The target is a helix-turn-helix transcriptional regulator from Actinomycetes.

Target sequence: MTIEPASGRHLVGILLAAYGLTAREREICLEVMTGHSTAAIADRLSISPHTVQDHLKAAFTKVGVRSRGELVATLRPDDPTAKP

Starting nanobody, numbered sequentially along the chain: QVKLQQSGGGLVQPGGSLRLSCAASESINAPQVMGWYRQAPGNQRELVATILNPTNIHYADSVKGRFTISRDNAKNTVYLQMNNLEPGDTAVYYCNLVVAPRGKRPKYYWGQGTQVTVSS

Here is the predicted structure of the unmutated complex.
């Protein structure tokens, strides 16, 4: 029997903490996982797009990835075939 | 290969308490998160609680104030103290370990599951 995670969002959040991300870096990475653009994230958090990019660069270093695509691929929940 | 061995669970009346335990077969030298999920028949598996360390803990809203997750790193064991149990807590409870190696996809390990039944 395949075991499915009941919620990926909260698990991703605490997993980001395990990689050593700050609270702000985790918040931004979760927005990226949801599919929001840098500009949308900047607007939602009332910071500049440059500041969002700086946080993402720090997060990439901590997770060990080089792009937002790699970040998403690395952190995506385990079993996409599992249905709610 | 890490294995998770669960113990605890059982049948309890509403308002009762149970303590679940889950031991990992070995220590892992990498960032890791332990947690508990539960699944009732016909429902999706849902998160109950996760712990990285004593300052990084998350609880589902439905269990806040009633359940307490804790971890004994020396024993590679995570616990779930469940107080003031309700019929809605009836489910199979699964222990979870997520290992986060830098630059690689997280690895997920699951315990065998233990039944918790809250019935008058």
């Amino acid at each position: 029997m395949t075991i499915e995670p009941a919620s990926g969002r909260h698990l991703v959040g605490i997993l980001l903490a395990a990689y050593g991300l700050t609270a702000r870096e985790r918040e931004i990475c979760l927005e990226v996982m949801t599919g929001h653009s840098t500009a949308a994230i900047a607007d939602r958090l009332s910071i500049s797009p440059h500041t969002v990019q700086d946080h993402l660069k720090a997060a990439f270093t901590k997770v060990g990835v080089r792009s937002r695509g790699e970040l998403v691929a690395t952190l995506r929940p385990d079993d996409p075939t599992a249905k709610p | 290969q890490v294995k998770l061995q669960q113990s605890g669970g059982g049948l309890v009346q509403p308002g009762g308490s149970l303590r679940l335990s889950c031991a990992a077969s070995e220590s892992i030298n990498a960032p890791q998160v332990m947690g508990w999920y539960r699944q009732a028949p016909g429902n999706q598996r849902e998160l109950v609680a996760t712990i990285l360390n004593p300052t990084n803990i998350h609880y589902a809203d439905s269990v806040k104030g009633r359940f307490t997750i804790s971890r004994d790193n020396a024993k590679n064991t995570v616990y779930l103290q469940m107080n003031n149990l309700e019929p809605g807590d009836t489910a199979v409870y699964y222990c979870n370990l997520v290992v986060a190696p830098r630059g690689k996809r997280p690895k997920y390990y699951w315990g065998q599951g233990t039944q918790v039944t809250v019935s008058s």

All structures and binding effects described here are computed predictions, not experimental measurements.

Consider P101N with G103R, both in the binder's CDR3. Predicted affinity is about level with that of the parent sequence, meaning the best design so far. N101 gains a backbone hydrogen bond to target Y19, which the proline only grazes. R103 keeps glycine's hydrogen bond to target V63, plausibly because that bond joins two backbones, and also rests against target G64. The added contacts bring no clear advantage, so neither substitution is kept.

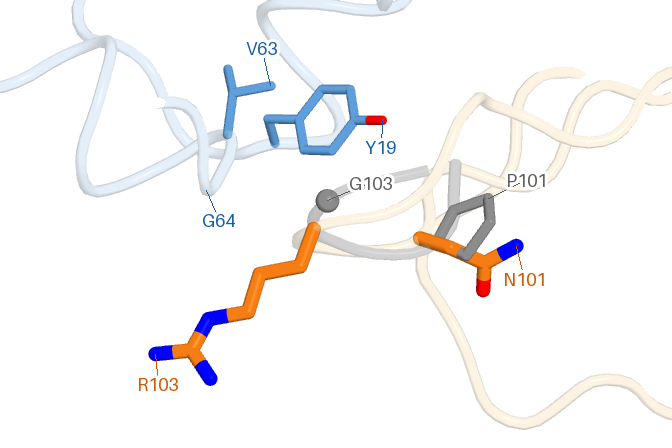
G103R and P101N near target Y19, V63 and G64, with old side chains gray, new ones orange and target residues blue. Only one of the repeated predictions is pictured each time, with dashes for its possible hydrogen bonds; the text goes by what most predictions agree on, which may be fewer bonds.

The V98W and R102L design's engagement with the target likely fades. In the parent's CDR3, V98 sits against target L15 and R102 hydrogen-bonds to the backbone of target T61. The variant cannot be placed reliably, so its contacts are unknown. Tryptophan may be too bulky, while leucine cannot form side-chain hydrogen bonds. The parent stays.

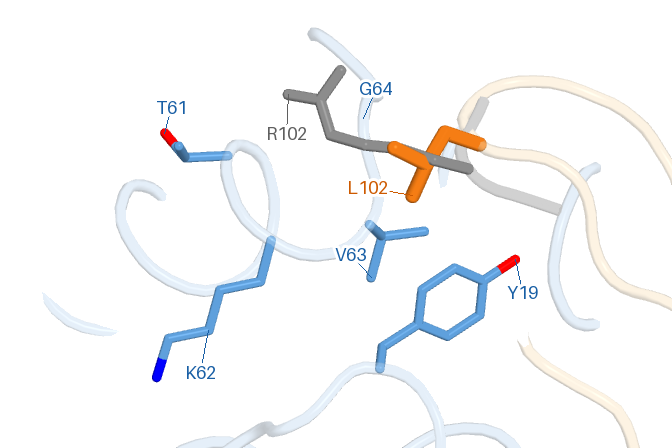
R102L beside target Y19 and T61 through G64.

L52S and V98N, applied together, yield a binder predicted to be looser, and both are dropped. L52, in CDR2, normally covers target I14, A17 and A18, close to where binder V98 meets target L15. No dependable pose emerges, but setting polar groups against this nonpolar stretch of helix would plausibly sacrifice hydrophobic burial.

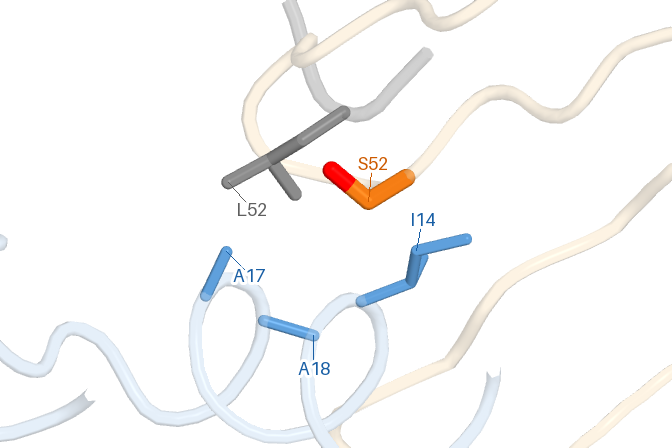
L52S with target I14, A17 and A18.

Carrying A100Y and R105D in CDR3, the binder is expected to bind far worse than the parent sequence, which is retained. The small A100 nestles against target L15 and Y19, while R105 hydrogen-bonds to the backbone of target A73 and lies near the like-charged target R76. Reversing that charge looks attractive on paper, yet this combination has no trustworthy bound structure. The tyrosine ring may not fit.

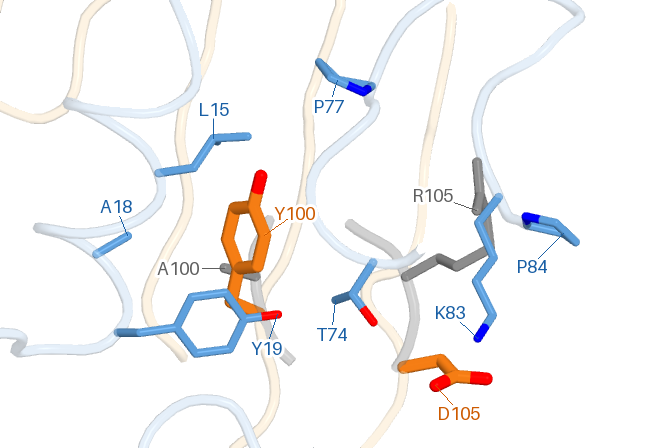
A100Y and R105D with target residues including L15, A18, Y19 and T74.

In the A100F and R105V design, the modelled association is far weaker than in the parent sequence, and the pair is discarded. Again the binding geometry is unresolved. An aromatic ring replacing alanine beside target L15 and Y19 is common to both designs, suggesting crowding, although both also remove binder R105.

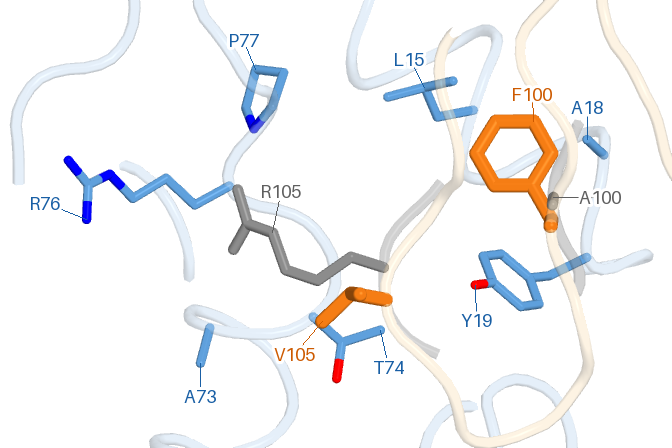
A100F and R105V with target residues including L15, Y19, A73 and R76.

Consider N56V in CDR2 with A100M and Y108N in CDR3. Computed affinity is essentially unchanged, and the parent stands. Position 56 remains at the fringe of the interface. M100 keeps alanine's contacts and adds target A18, so a longer, flexible side chain appears to fit. N108 gives up tyrosine's packing against target L11 and D78. These effects may be small, or they may cancel.

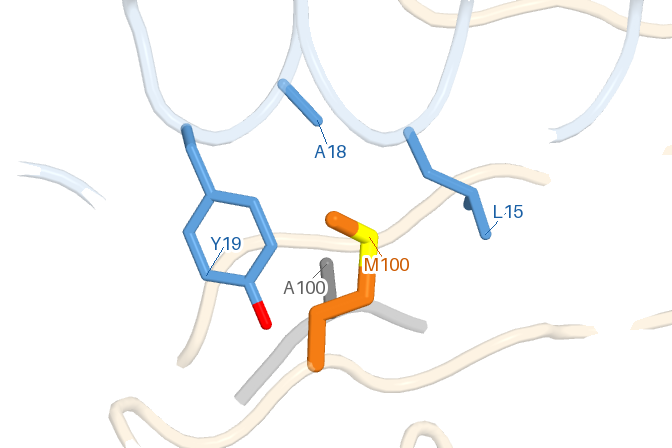
A100M with target L15, A18 and Y19.

With L52F and R105N, the binder's hold on the target likely weakens, so neither is adopted. The substitutions replace the leucine over target I14, A17 and A18 and the arginine bonded to target A73. Without a credible pose the cause stays open, but hydrophobicity alone may not be enough at position 52.

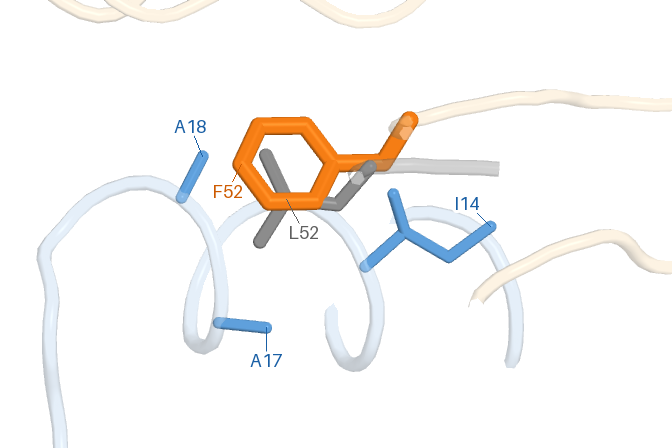
L52F with target I14, A17 and A18.

P31V, H58Y and A100V yield a binder predicted to be tighter. In CDR1, V31 takes over proline's contact with target A18. In CDR2, Y58 gives up histidine's hydrogen bond to target H10 but lies against both H10 and S7 of the target. V100 meets target A18 and Y19, where alanine meets L15 and Y19. Fuller coverage of the helix is a reasonable explanation, though no substitution can be credited alone. All three enter the parent sequence.

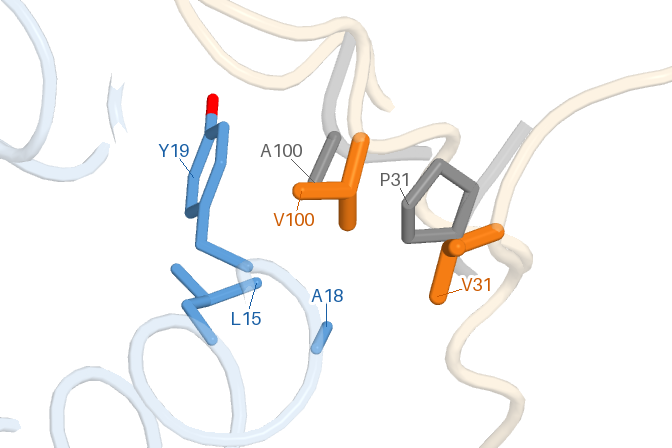
A100V and P31V around target L15, A18 and Y19.

Carrying Y58H and R105I, the binder is predicted to bind worse than its new parent. The restored histidine still touches target H10 but loses target S7. R105 leans on target T74 in this parent, whereas I105 only brushes it and target Y19. Either loss of packing could matter, and both substitutions are set aside.

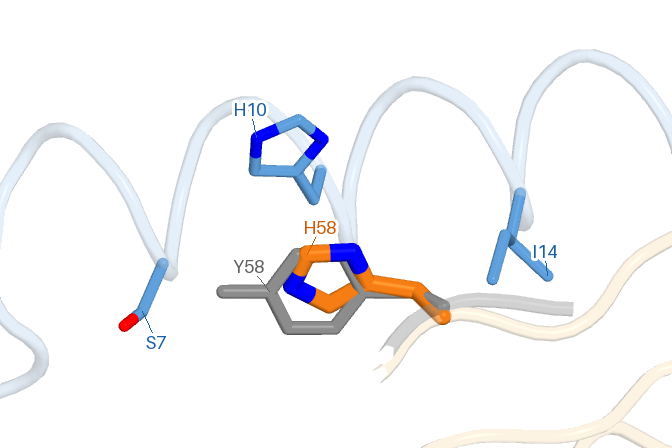
Y58H with target S7, H10 and I14.

In the N56F and P101R design, computed binding is far stronger than in the parent sequence. N56 hardly reaches target I14 and A17, but F56 settles against target A17 and R26. An aromatic ring suits both an alanine methyl and the long side chain of an arginine. R101, like the proline, merely skims target Y19, so the contacts point toward F56 without isolating its effect. This design becomes the parent.

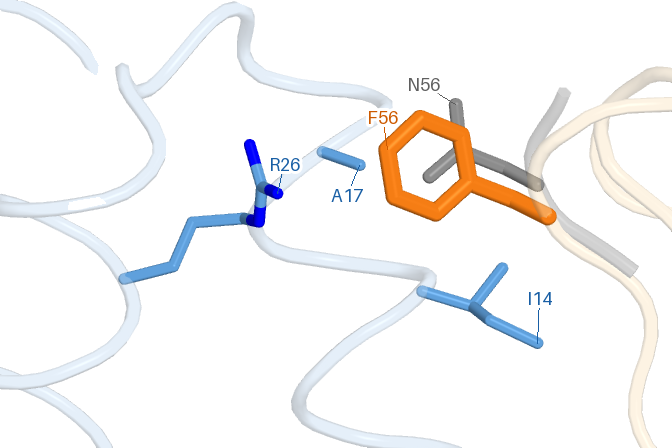
N56F with target I14, A17 and R26.

Consider V98I with R105P. Predicted affinity rises relative to the parent sequence. I98 keeps the contact with target L15 using a slightly larger branched side chain. P105 loses arginine's hydrogen bond to target A73 and most of its contact with target T74, while binder G103 switches its backbone partner from target V63 to K62. The contacts alone do not explain the gain; isoleucine may fill space better, or proline may steady CDR3. Both are carried forward.

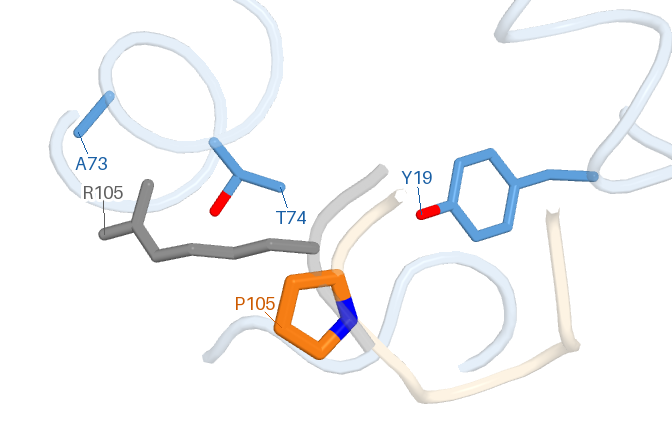
R105P with target Y19, A73 and T74.

The F56Y and Y58T design's engagement with the target likely fades. Y56 hydrogen-bonds to the backbone of target G13 and I14 and lies against I14 and A17, but leaves target R26. T58 retains target H10 and loses S7. New hydrogen bonds need not repay lost packing, since polar groups must shed water to form them. The parent is unchanged.

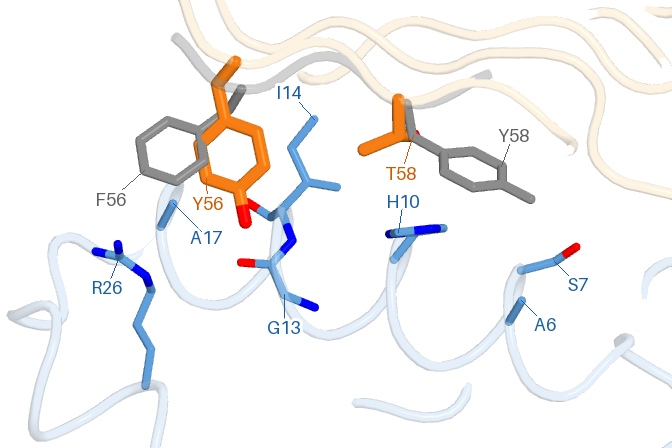
F56Y and Y58T with target residues including S7, H10, G13, I14, A17 and R26.

F56N and P105R, both reversions, yield a looser binder in the prediction and are not kept. N56 loses the ring's packing against target A17 and R26, while R105 gains packing and a hydrogen bond at target T74. The result fits a useful role for F56, P105 or both.

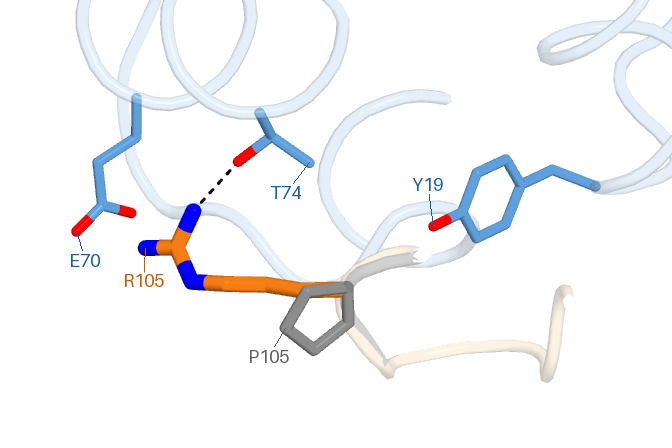
P105R with target Y19, E70 and T74.

Carrying V31S, Y58N and V100N, the binder is expected to bind far worse than the parent sequence. S31 and N100 both give up close packing with target A18. N58 hydrogen-bonds to the backbone of target H10 but no longer covers target S7. The whole binder shifts, and its R102 and G103 lose their contacts with target K62. Making these positions more polar probably undermines the packing that seats it, and the design is rejected.

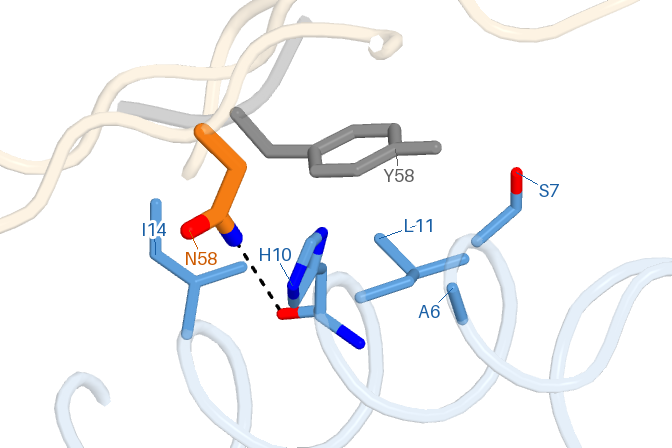
Y58N with target A6, S7, H10, L11 and I14.

In the V31F, F56M and Y58S design, modelled binding is weaker than in the parent sequence, which stays in place. F31 still meets target A18, but M56 lies against target I14 instead of A17 and R26. S58 gains a hydrogen bond to target H10 while losing target S7. Removing both CDR2 rings is a plausible cause, though the added bulk at position 31 could contribute.

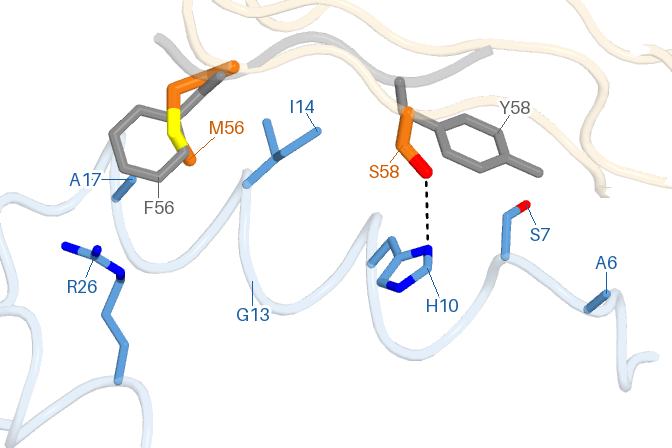
Y58S and F56M with target residues including S7, H10, I14, A17 and R26.

Consider L52N with I98K. Predicted affinity falls sharply, and neither is retained. In the parent, L52 covers target A17 and A18, and I98 rests on target L15. The variant finds no reliable placement, but an amide and a charged amine would probably be costly to bury against these nonpolar side chains.

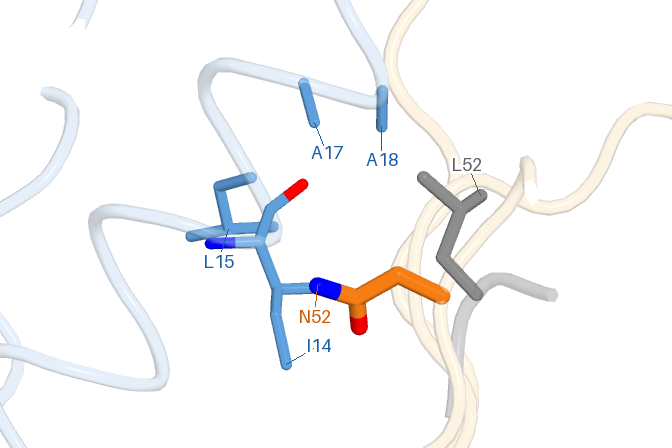
L52N, with the variant laid onto the parent's pose, near target I14, L15, A17 and A18.

With V33K and L52M, engagement with the target likely drops steeply, and the parent is kept. V33, in CDR1, normally contacts target I14, a poor partner for lysine's charge. Methionine is hydrophobic but may not reproduce leucine's fit over target A17 and A18. The bound arrangement is too uncertain to support either explanation directly.

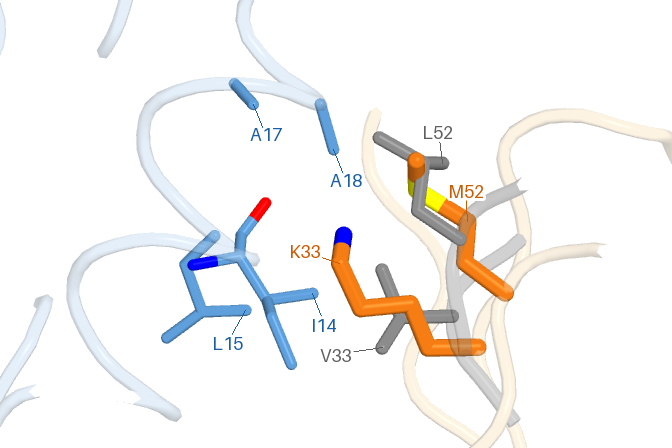
V33K and L52M with target I14, L15, A17 and A18.

The best design overall carries P31V, N56F, H58Y, V98I, A100V, P101R and R105P. Its interface is confidently modelled, and it is predicted to bind far better than the starting nanobody.

Final sequence: QVKLQQSGGGLVQPGGSLRLSCAASESINAVQVMGWYRQAPGNQRELVATILNPTFIYYADSVKGRFTISRDNAKNTVYLQMNNLEPGDTAVYYCNLIVVRRGKPPKYYWGQGTQVTVSS

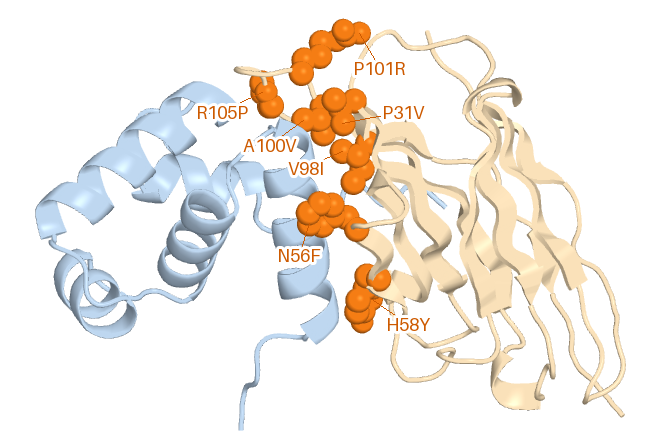
The final complex, with the target pale blue, the binder pale orange and side chains that differ from the start as orange spheres.

The predictions favor a binder that covers the target's nonpolar I14, L15, A17 and A18, along with Y19, using modest, branched hydrophobic side chains: V31, V33, L52, I98 and V100. They also favor aromatic rings in CDR2, with F56 against target A17 and R26, and Y58 against target H10 and S7, the latter also touched by framework L47. In CDR3, R102 rests on target K62, while G103 and K104 make backbone hydrogen bonds to target K62, V63 and Y19. Proline is accommodated at binder position 105 despite making little contact.

Because the substitutions come in groups, preferences at single positions remain inferences. Within that limit, the predictions argue against polar or charged residues at the binder's hydrophobic positions, aromatic bulk at 52, 98 or 100, and trading the ring packing at 56 and 58 for extra hydrogen bonds.